A tryptophan on a helix near the target's N-terminus marked one side of this binding site, next to an exposed strand edge and a largely hydrophobic helix. The target was a thioesterase domain-containing protein from Pseudomonadota, and the binder was a 64-residue minibinder. All structures were computed, and each mutation's effect came from comparing predicted interfaces, so nothing was measured.

Target sequence: MQSPSREATLAQWIAQEQAMRERLASPGSLSLAEVSALSPAEFFDGIGNGELPSPPIGTLLDFIPIEWSAGHFVFQGTPDSRHYNPLGSVHGGYAATLLDSCMGCAIHTRLNKGQG

Starting binder sequence: NDEGYKVYEAEAELVVKIKGGEKFDVKIILVILVNPDGTATFRVTVDVSPNDGDDPAVDVDFFQ

The predicted pose of the binder on its target:
């Protein structure tokens, strides 16, 4: 009984997305020194609770962080017509940027643990 | 009883090495769910664990 939750899964994902969009602060960047002063948990929690600026690329492409922990990161987005190629399909660059962002953040959650 | 949703899922695993740093096993799952209104929701999950083996690694440089 593997997919009893497709509808429930979508509803959960949309609810997580909506809740996070309401909490995220305006986009902005931190200096390397400012980021280095924070543990990964402090940094990503600060973004998720609106105390730190949200990542500008996520605002541009309209995707957001959903959940994170040591060695774990989830991003989510629902592209709209702004993200389409001229034929009305989602541009491959949307997916590529989403993958790049998620992989970079997931590795970030391990760097302080391995280096610090 | 008719959902009308479509789900696309892709998975990749690779070993990456941070320049001057450690190697990591990286598992990537992309799920694309087509919503009833025709839009699609993309969700990416990445899990990272330490790797101390001989596996070939892709060098990466994030946050530079």
């Amino acid at each position: 009984m593997q997919s009893p939750s497709r509808e429930a899964t979508l509803a959960q994902w949309i609810a997580q997305e909506q809740a996070m969009r309401e909490r995220l602060a305006s986009p902005g960047s931190l200096s390397l020194a400012e980021v280095s002063a924070l543990s990964p948990a402090e940094f990503f929690d600060g973004i998720g609770n609106g105390e730190l600026p949200s990542p500008p690329i996520g605002t541009l492409l309209d995707f957001i962080p959903i959940e994170w922990s040591a060695g774990h990161f989830v991003f989510q987005g629902t592209p709209d017509s702004r993200h389409y190629n001229p034929l009305g399909s989602v541009h491959g660059g949307y997916a590529a940027t989403l993958l790049d962002s998620c992989m970079g953040c997931a590795i970030h959650t391990r760097l302080n643990k391995g280096q610090g | 009883n008719d959902e009308g949703y479509k789900v696309y899922e892709a998975e990749a695993e690779l070993v990456v090495k941070i320049k001057g740093g450690e190697k990591f096993d990286v598992k990537i799952i992309l799920v694309i769910l087509v919503n009833p209104d025709g839009t699609a929701t993309f969700r990416v999950t990445v899990d990272v664990s330490p790797n101390d083996g001989d596996d070939p690694a892709v060098d990466v440089d994030f946050f530079q």

At the start, the binder's third strand paired with the target's edge strand: the backbones of binder F42, V44, V46 and V48 hydrogen-bonded to target G77, F75, F73 and G71, respectively. Their side chains faced the target helix running from Y94 to R110, while binder V31, L33 and R43 met the tryptophan, W13. Each step mutated the current lead, meaning the best binder so far.

In step 1, the association with the target was predicted to be favored for N1S/F62L over the starting design. Binder N1 had made no lasting contact, whereas S1 hydrogen-bonded through its backbone to target E7. Binder F62 had rested on target M103, G104 and I107, and the smaller leucine kept only I107. The new bond was a plausible source of the gain, but this step could not separate the mutations. Both were carried forward.

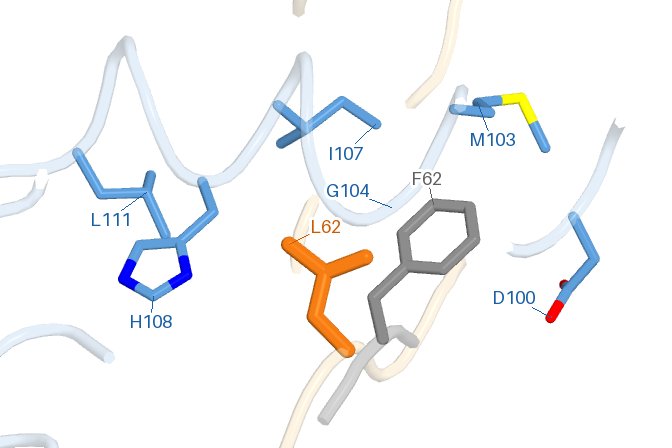
F62L beside target M103, G104 and I107, with the old side chain gray, the new one orange and target residues blue. Dashes in these pictures mark polar contacts in a single prediction; the description keeps to bonds found in a majority of the models.

In step 2, V7E was expected to leave affinity intact. Binder V7, on the first strand, had leaned against target R6. Glutamate gave up that contact without forming a salt bridge, which suggested that the contact mattered little. Valine stayed.

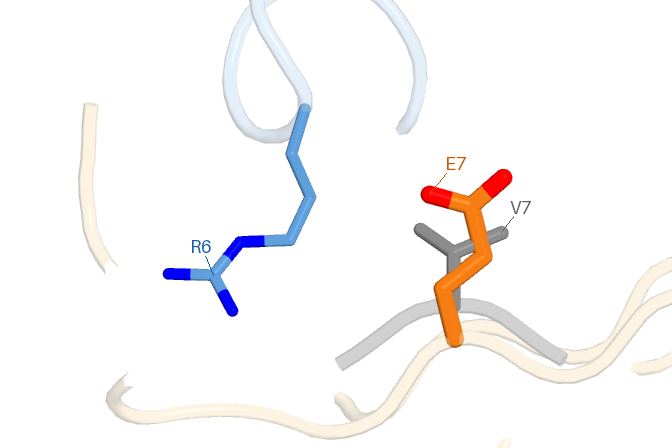
V7E beside target R6.

In step 3, with S1V/D47N, the modelled hold on the target loosened. Valine lost the bond from binder position 1 to target E7, and neighboring binder D2 let go of target S5 and R6. On the third strand, N47 hydrogen-bonded to target H72 just as aspartate had. The contacts pointed toward the N-terminus as the likelier cause, and the pair was dropped.

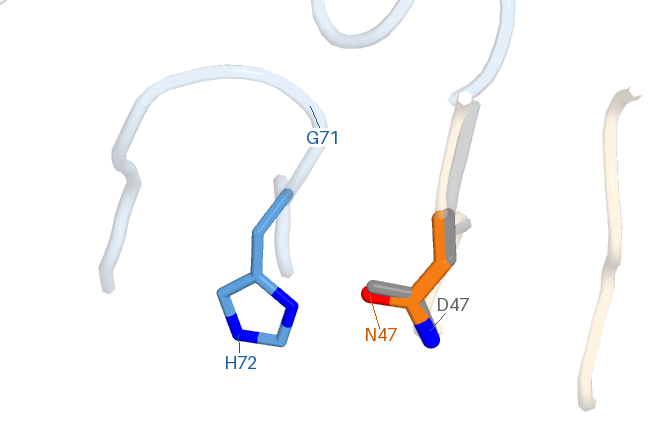
D47N beside target G71 and H72.

In step 4, the binder bearing S1K was predicted to stick worse than the current lead, and it was discarded. Lysine might have paired with target E7, but it found no stable partner, and both the serine's bond and the contacts of binder D2 disappeared. Since that bond came from the backbone, serine perhaps helped by letting the terminus settle close to the target.

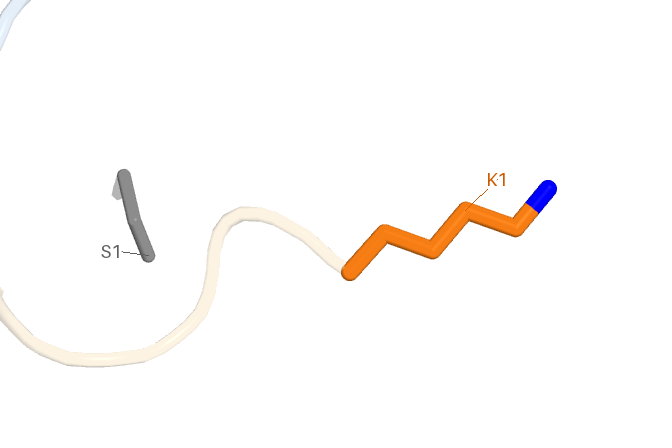
S1K, with the old binder overlaid on the new pose and no target residue near enough to draw.

In step 5, the computed outcome of Q64L was no real change in binding. Neither glutamine nor leucine at the binder's C-terminus engaged the target consistently, so the added hydrophobic surface apparently went unused. Glutamine remained.

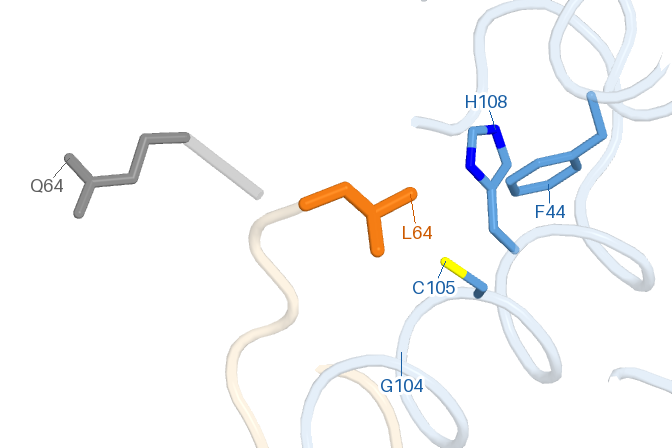
Q64L near target F44, G104, C105 and H108, with the old binder overlaid on the new pose.

Step 6 examined A40L/F42Y, and the predicted result was parity with the current lead. Binder L40, like alanine, only grazed target G77, T78 and P79, now brushing V90 too. Binder Y42 preserved the strand pairing and the ring's contacts with target P79, V90, Y94 and L98, and also reached A95. The pocket seemed to accept either aromatic ring, but neither mutation was kept.

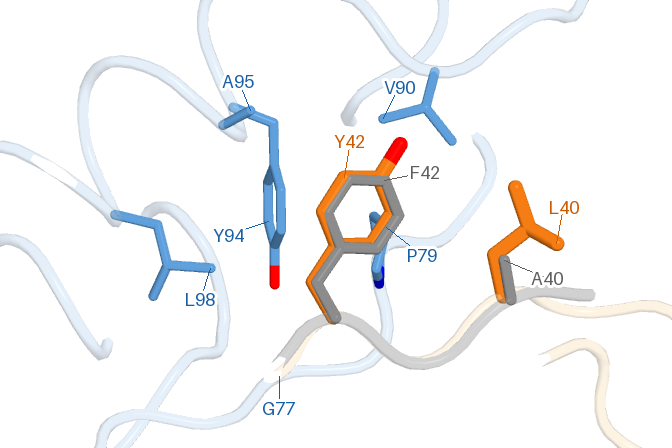
A40L/F42Y among target G77, P79, V90, Y94, A95 and L98.

In step 7, the modelled association for A40G/P50R was on par with the current lead. Glycine skimmed the same target residues as alanine. At the end of the binder's third strand, P50 had lightly brushed target R110, and arginine hydrogen-bonded to that residue's backbone. Meanwhile, binder Y5 lost its backbone bond to target R6. The exchange brought no net benefit and was set aside.

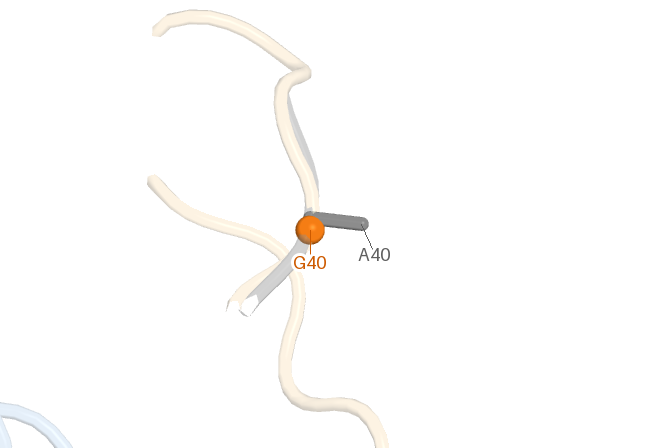
A40G, with no target residue near enough to draw.

In step 8, T41Y was expected to preserve affinity. Binder T41 had touched target W13 and Q76 and hydrogen-bonded to T78. Tyrosine spread across target L10, W13, I14 and T78 but gave up the hydrogen bond, and binder D2 lost its contacts. Broader hydrophobic contact may have just offset those losses. Threonine stayed.

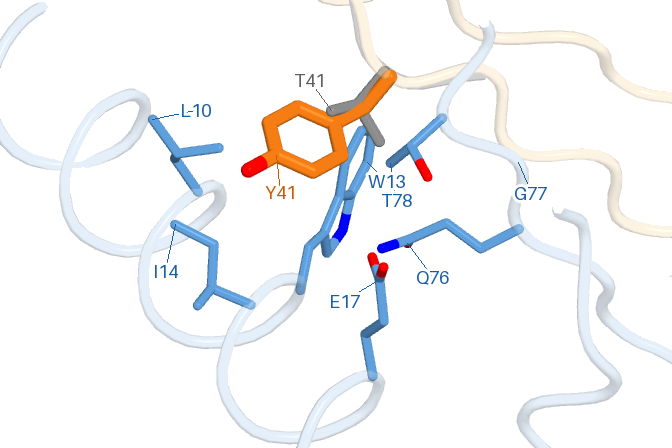
T41Y among target L10, W13, I14, Q76 and T78.

In step 9, with Y5W/F24A, the predicted grip weakened. Binder Y5 had lain against target R6, E7 and L10, with a backbone bond to R6, whereas tryptophan merely touched R6. Binder F24, on the second strand, had covered target I107, R110 and L111, which alanine was too short to reach. Either loss could have been responsible, and both mutations were dropped.

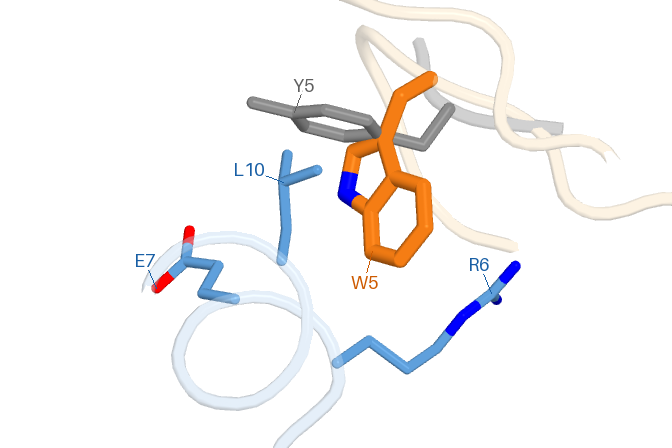
Y5W beside target R6, E7 and L10.

In step 10, the binder bearing F24R was computed to stick less well than the current lead. The phenyl ring's contacts with target I107, R110 and L111 gave way to a positive charge near target R110. Lost hydrophobic contact, which alanine had also suffered, probably combined here with repulsion. Phenylalanine was retained.

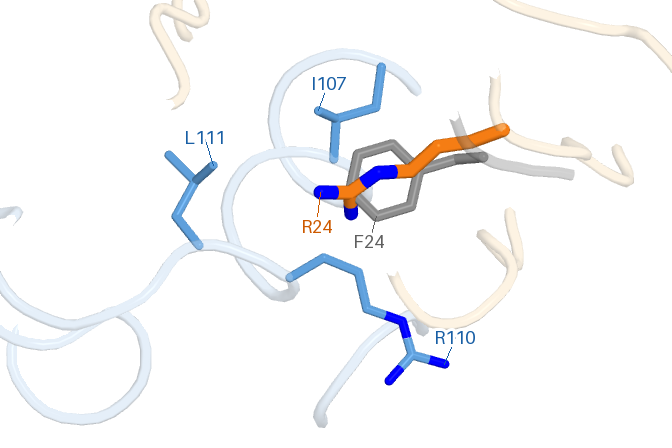
F24R beside target I107, R110 and L111.

In step 11, the predicted outcome of T39I was a gain in binding. Binder T39, on the third strand, had no persistent contact, and isoleucine only grazed target T78, too little to explain the result. Elsewhere, binder S1 added backbone bonds to target S5 and E7, and binder T41 reached target L10, so the effect may have been indirect. T39I joined the current lead.

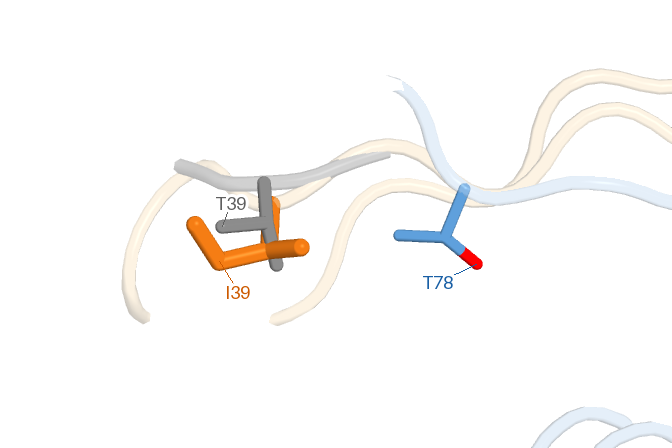
T39I beside target T78.

Step 12 examined Y5R/S49W, and the modelled result was a loss relative to the current lead. Binder R5 kept the contacts with target R6 and E7 but missed L10, and binder S1 lost its bonds to the target. At the far end of the third strand, W49 skimmed target R110 just as serine had. The N-terminal disruption seemed the likelier cause, though it was not isolated. Neither mutation was kept.

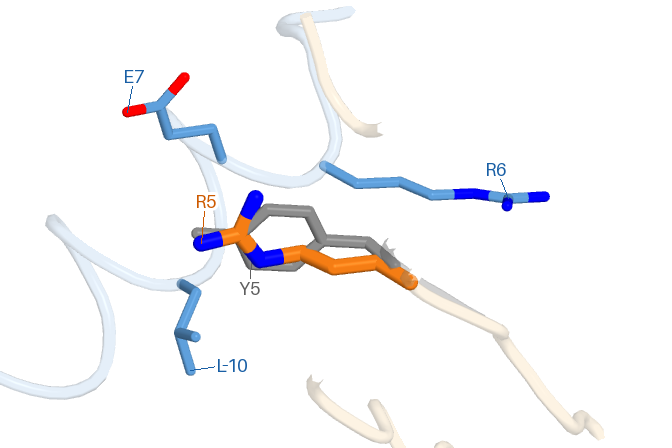
Y5R beside target R6, E7 and L10.

In step 13, the predicted association for S49A matched that of the current lead. Alanine, like serine, made only glancing contact with target R110, so the hydroxyl appeared dispensable. Serine remained.

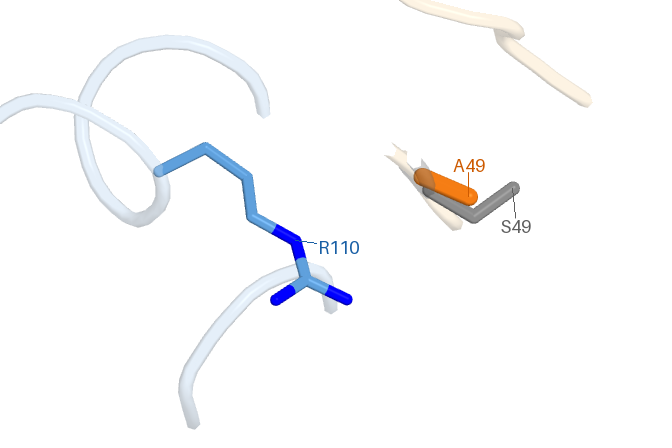
S49A beside target R110.

In step 14, L62F was expected to leave affinity as it was. Restoring the binder's original phenylalanine added target G104 and H108 to the leucine's contacts with I107 and L111, while binder V26 and F63 lost some contact. Either hydrophobic residue seemed adequate, which suggested that N1S had driven the gain in step 1, although the lead had since acquired T39I. Leucine stayed.

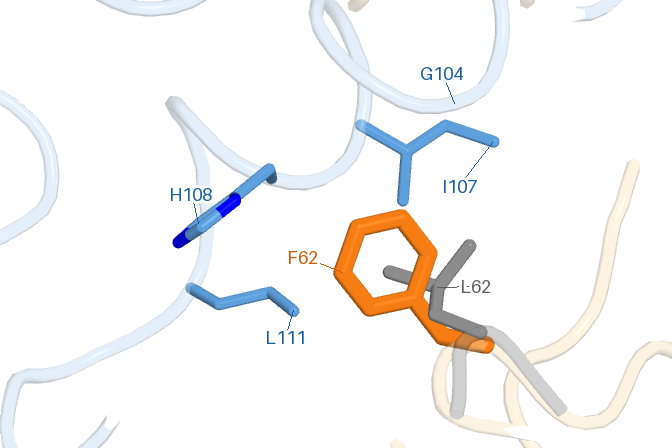
L62F beside target G104, I107, H108 and L111.

In step 15, with R43N, the computed hold was unchanged. Binder R43 had lain against target W13 and V74 and hydrogen-bonded to Q16 and Q76. The shorter asparagine retained W13 and the bond to Q76, so arginine's reach and charge appeared unnecessary. The mutation was not adopted.

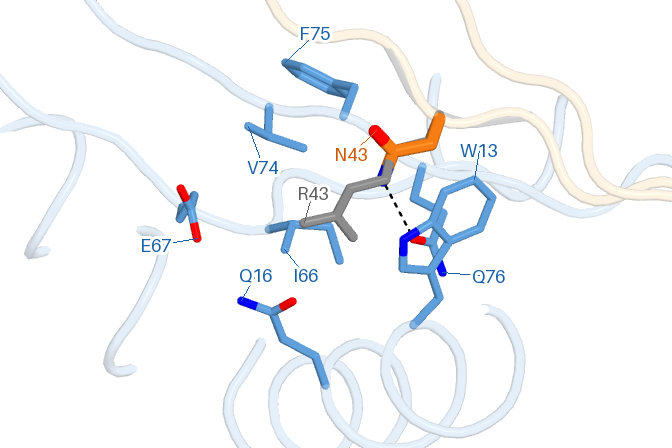
R43N among target W13, Q16, V74 and Q76.

In step 16, the binder bearing S1D/Y5D was predicted to stick far worse than the current lead. Binder D1 lost the bonds to target S5 and E7, D5 held only target R6, and binder D2 disengaged. Aspartate could not replace a ring against target L10, and added negative charge near target E7 may have deepened the loss. The blame could not be divided, and both were discarded.

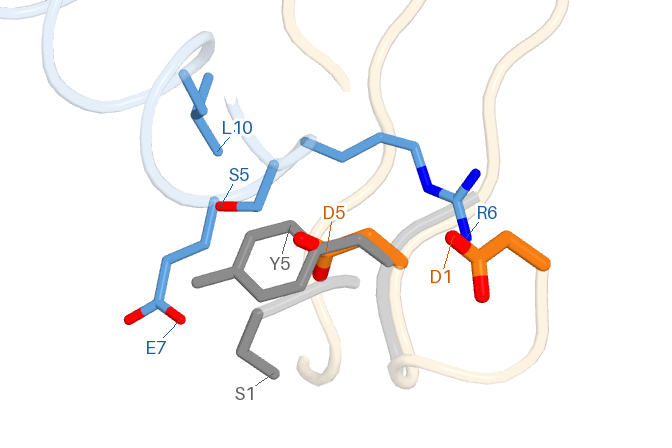
S1D/Y5D beside target S5, R6, E7 and L10.

In step 17, the modelled outcome of V48T was essentially unaltered binding. Binder V48 had nestled against target A106, I107 and R110. The similarly shaped threonine lost those contacts but kept the strand pairing and added hydrogen bonds to target R110 and the backbone of G71. Polar contacts apparently compensated for hydrophobic ones, and valine remained.

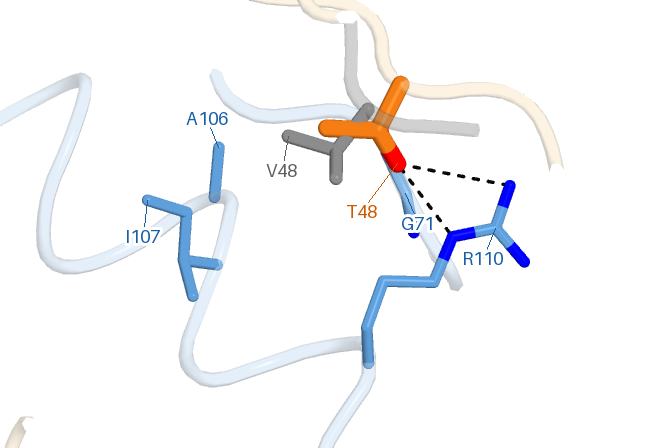
V48T among target G71, A106, I107 and R110.

Step 18 examined D47N alone, and the predicted result was again parity with the current lead. Amide and carboxylate both hydrogen-bonded to target H72, so the charge seemed unimportant. This supported S1V as the source of the loss in step 3. Aspartate stayed.

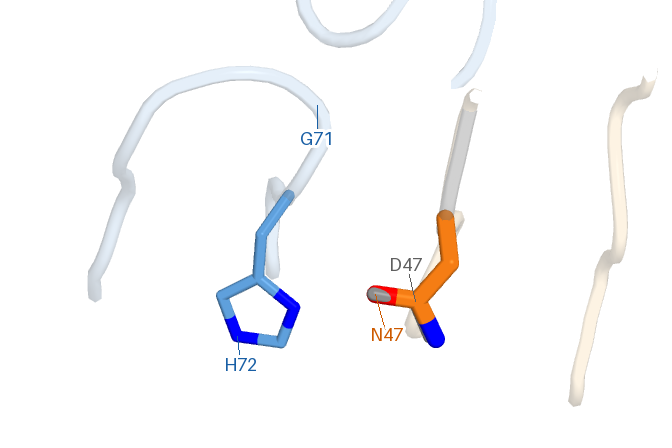
D47N next to target G71 and H72.

The best design overall carried N1S/T39I/F62L. It was predicted to bind far better than the starting design, with a confidently modelled interface.

Final binder sequence: SDEGYKVYEAEAELVVKIKGGEKFDVKIILVILVNPDGIATFRVTVDVSPNDGDDPAVDVDLFQ

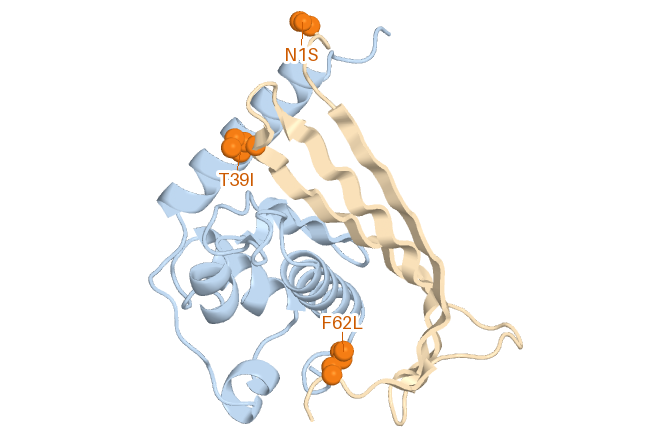
The final complex, with the target pale blue, the binder pale orange and the side chains that differ from the start as orange spheres.

The favored models rested on a binder strand paired with the target edge from G71 to G77, with an aromatic residue at 42 and valines at 44 and 46 against the hydrophobic helix. Those valines, like binder V31 and L33 against target W13, were never varied. The predictions favored serine at binder position 1, isoleucine at 39 and phenylalanine at 24, over target I107, R110 and L111. They also favored keeping tyrosine at 5 against target L10, though it was only ever replaced alongside another mutation.

They tolerated leucine or phenylalanine at binder position 62, threonine or tyrosine at 41, valine or threonine at 48, and asparagine as the hydrogen-bonding residue at 43 or 47. Changes at 7, 40, 49, 50 and 64 offered no predicted gain. What the predictions argued against was replacing the ring at binder position 24, especially with a positive charge beside target R110, and any change that pulled the binder's first residue away from target E7.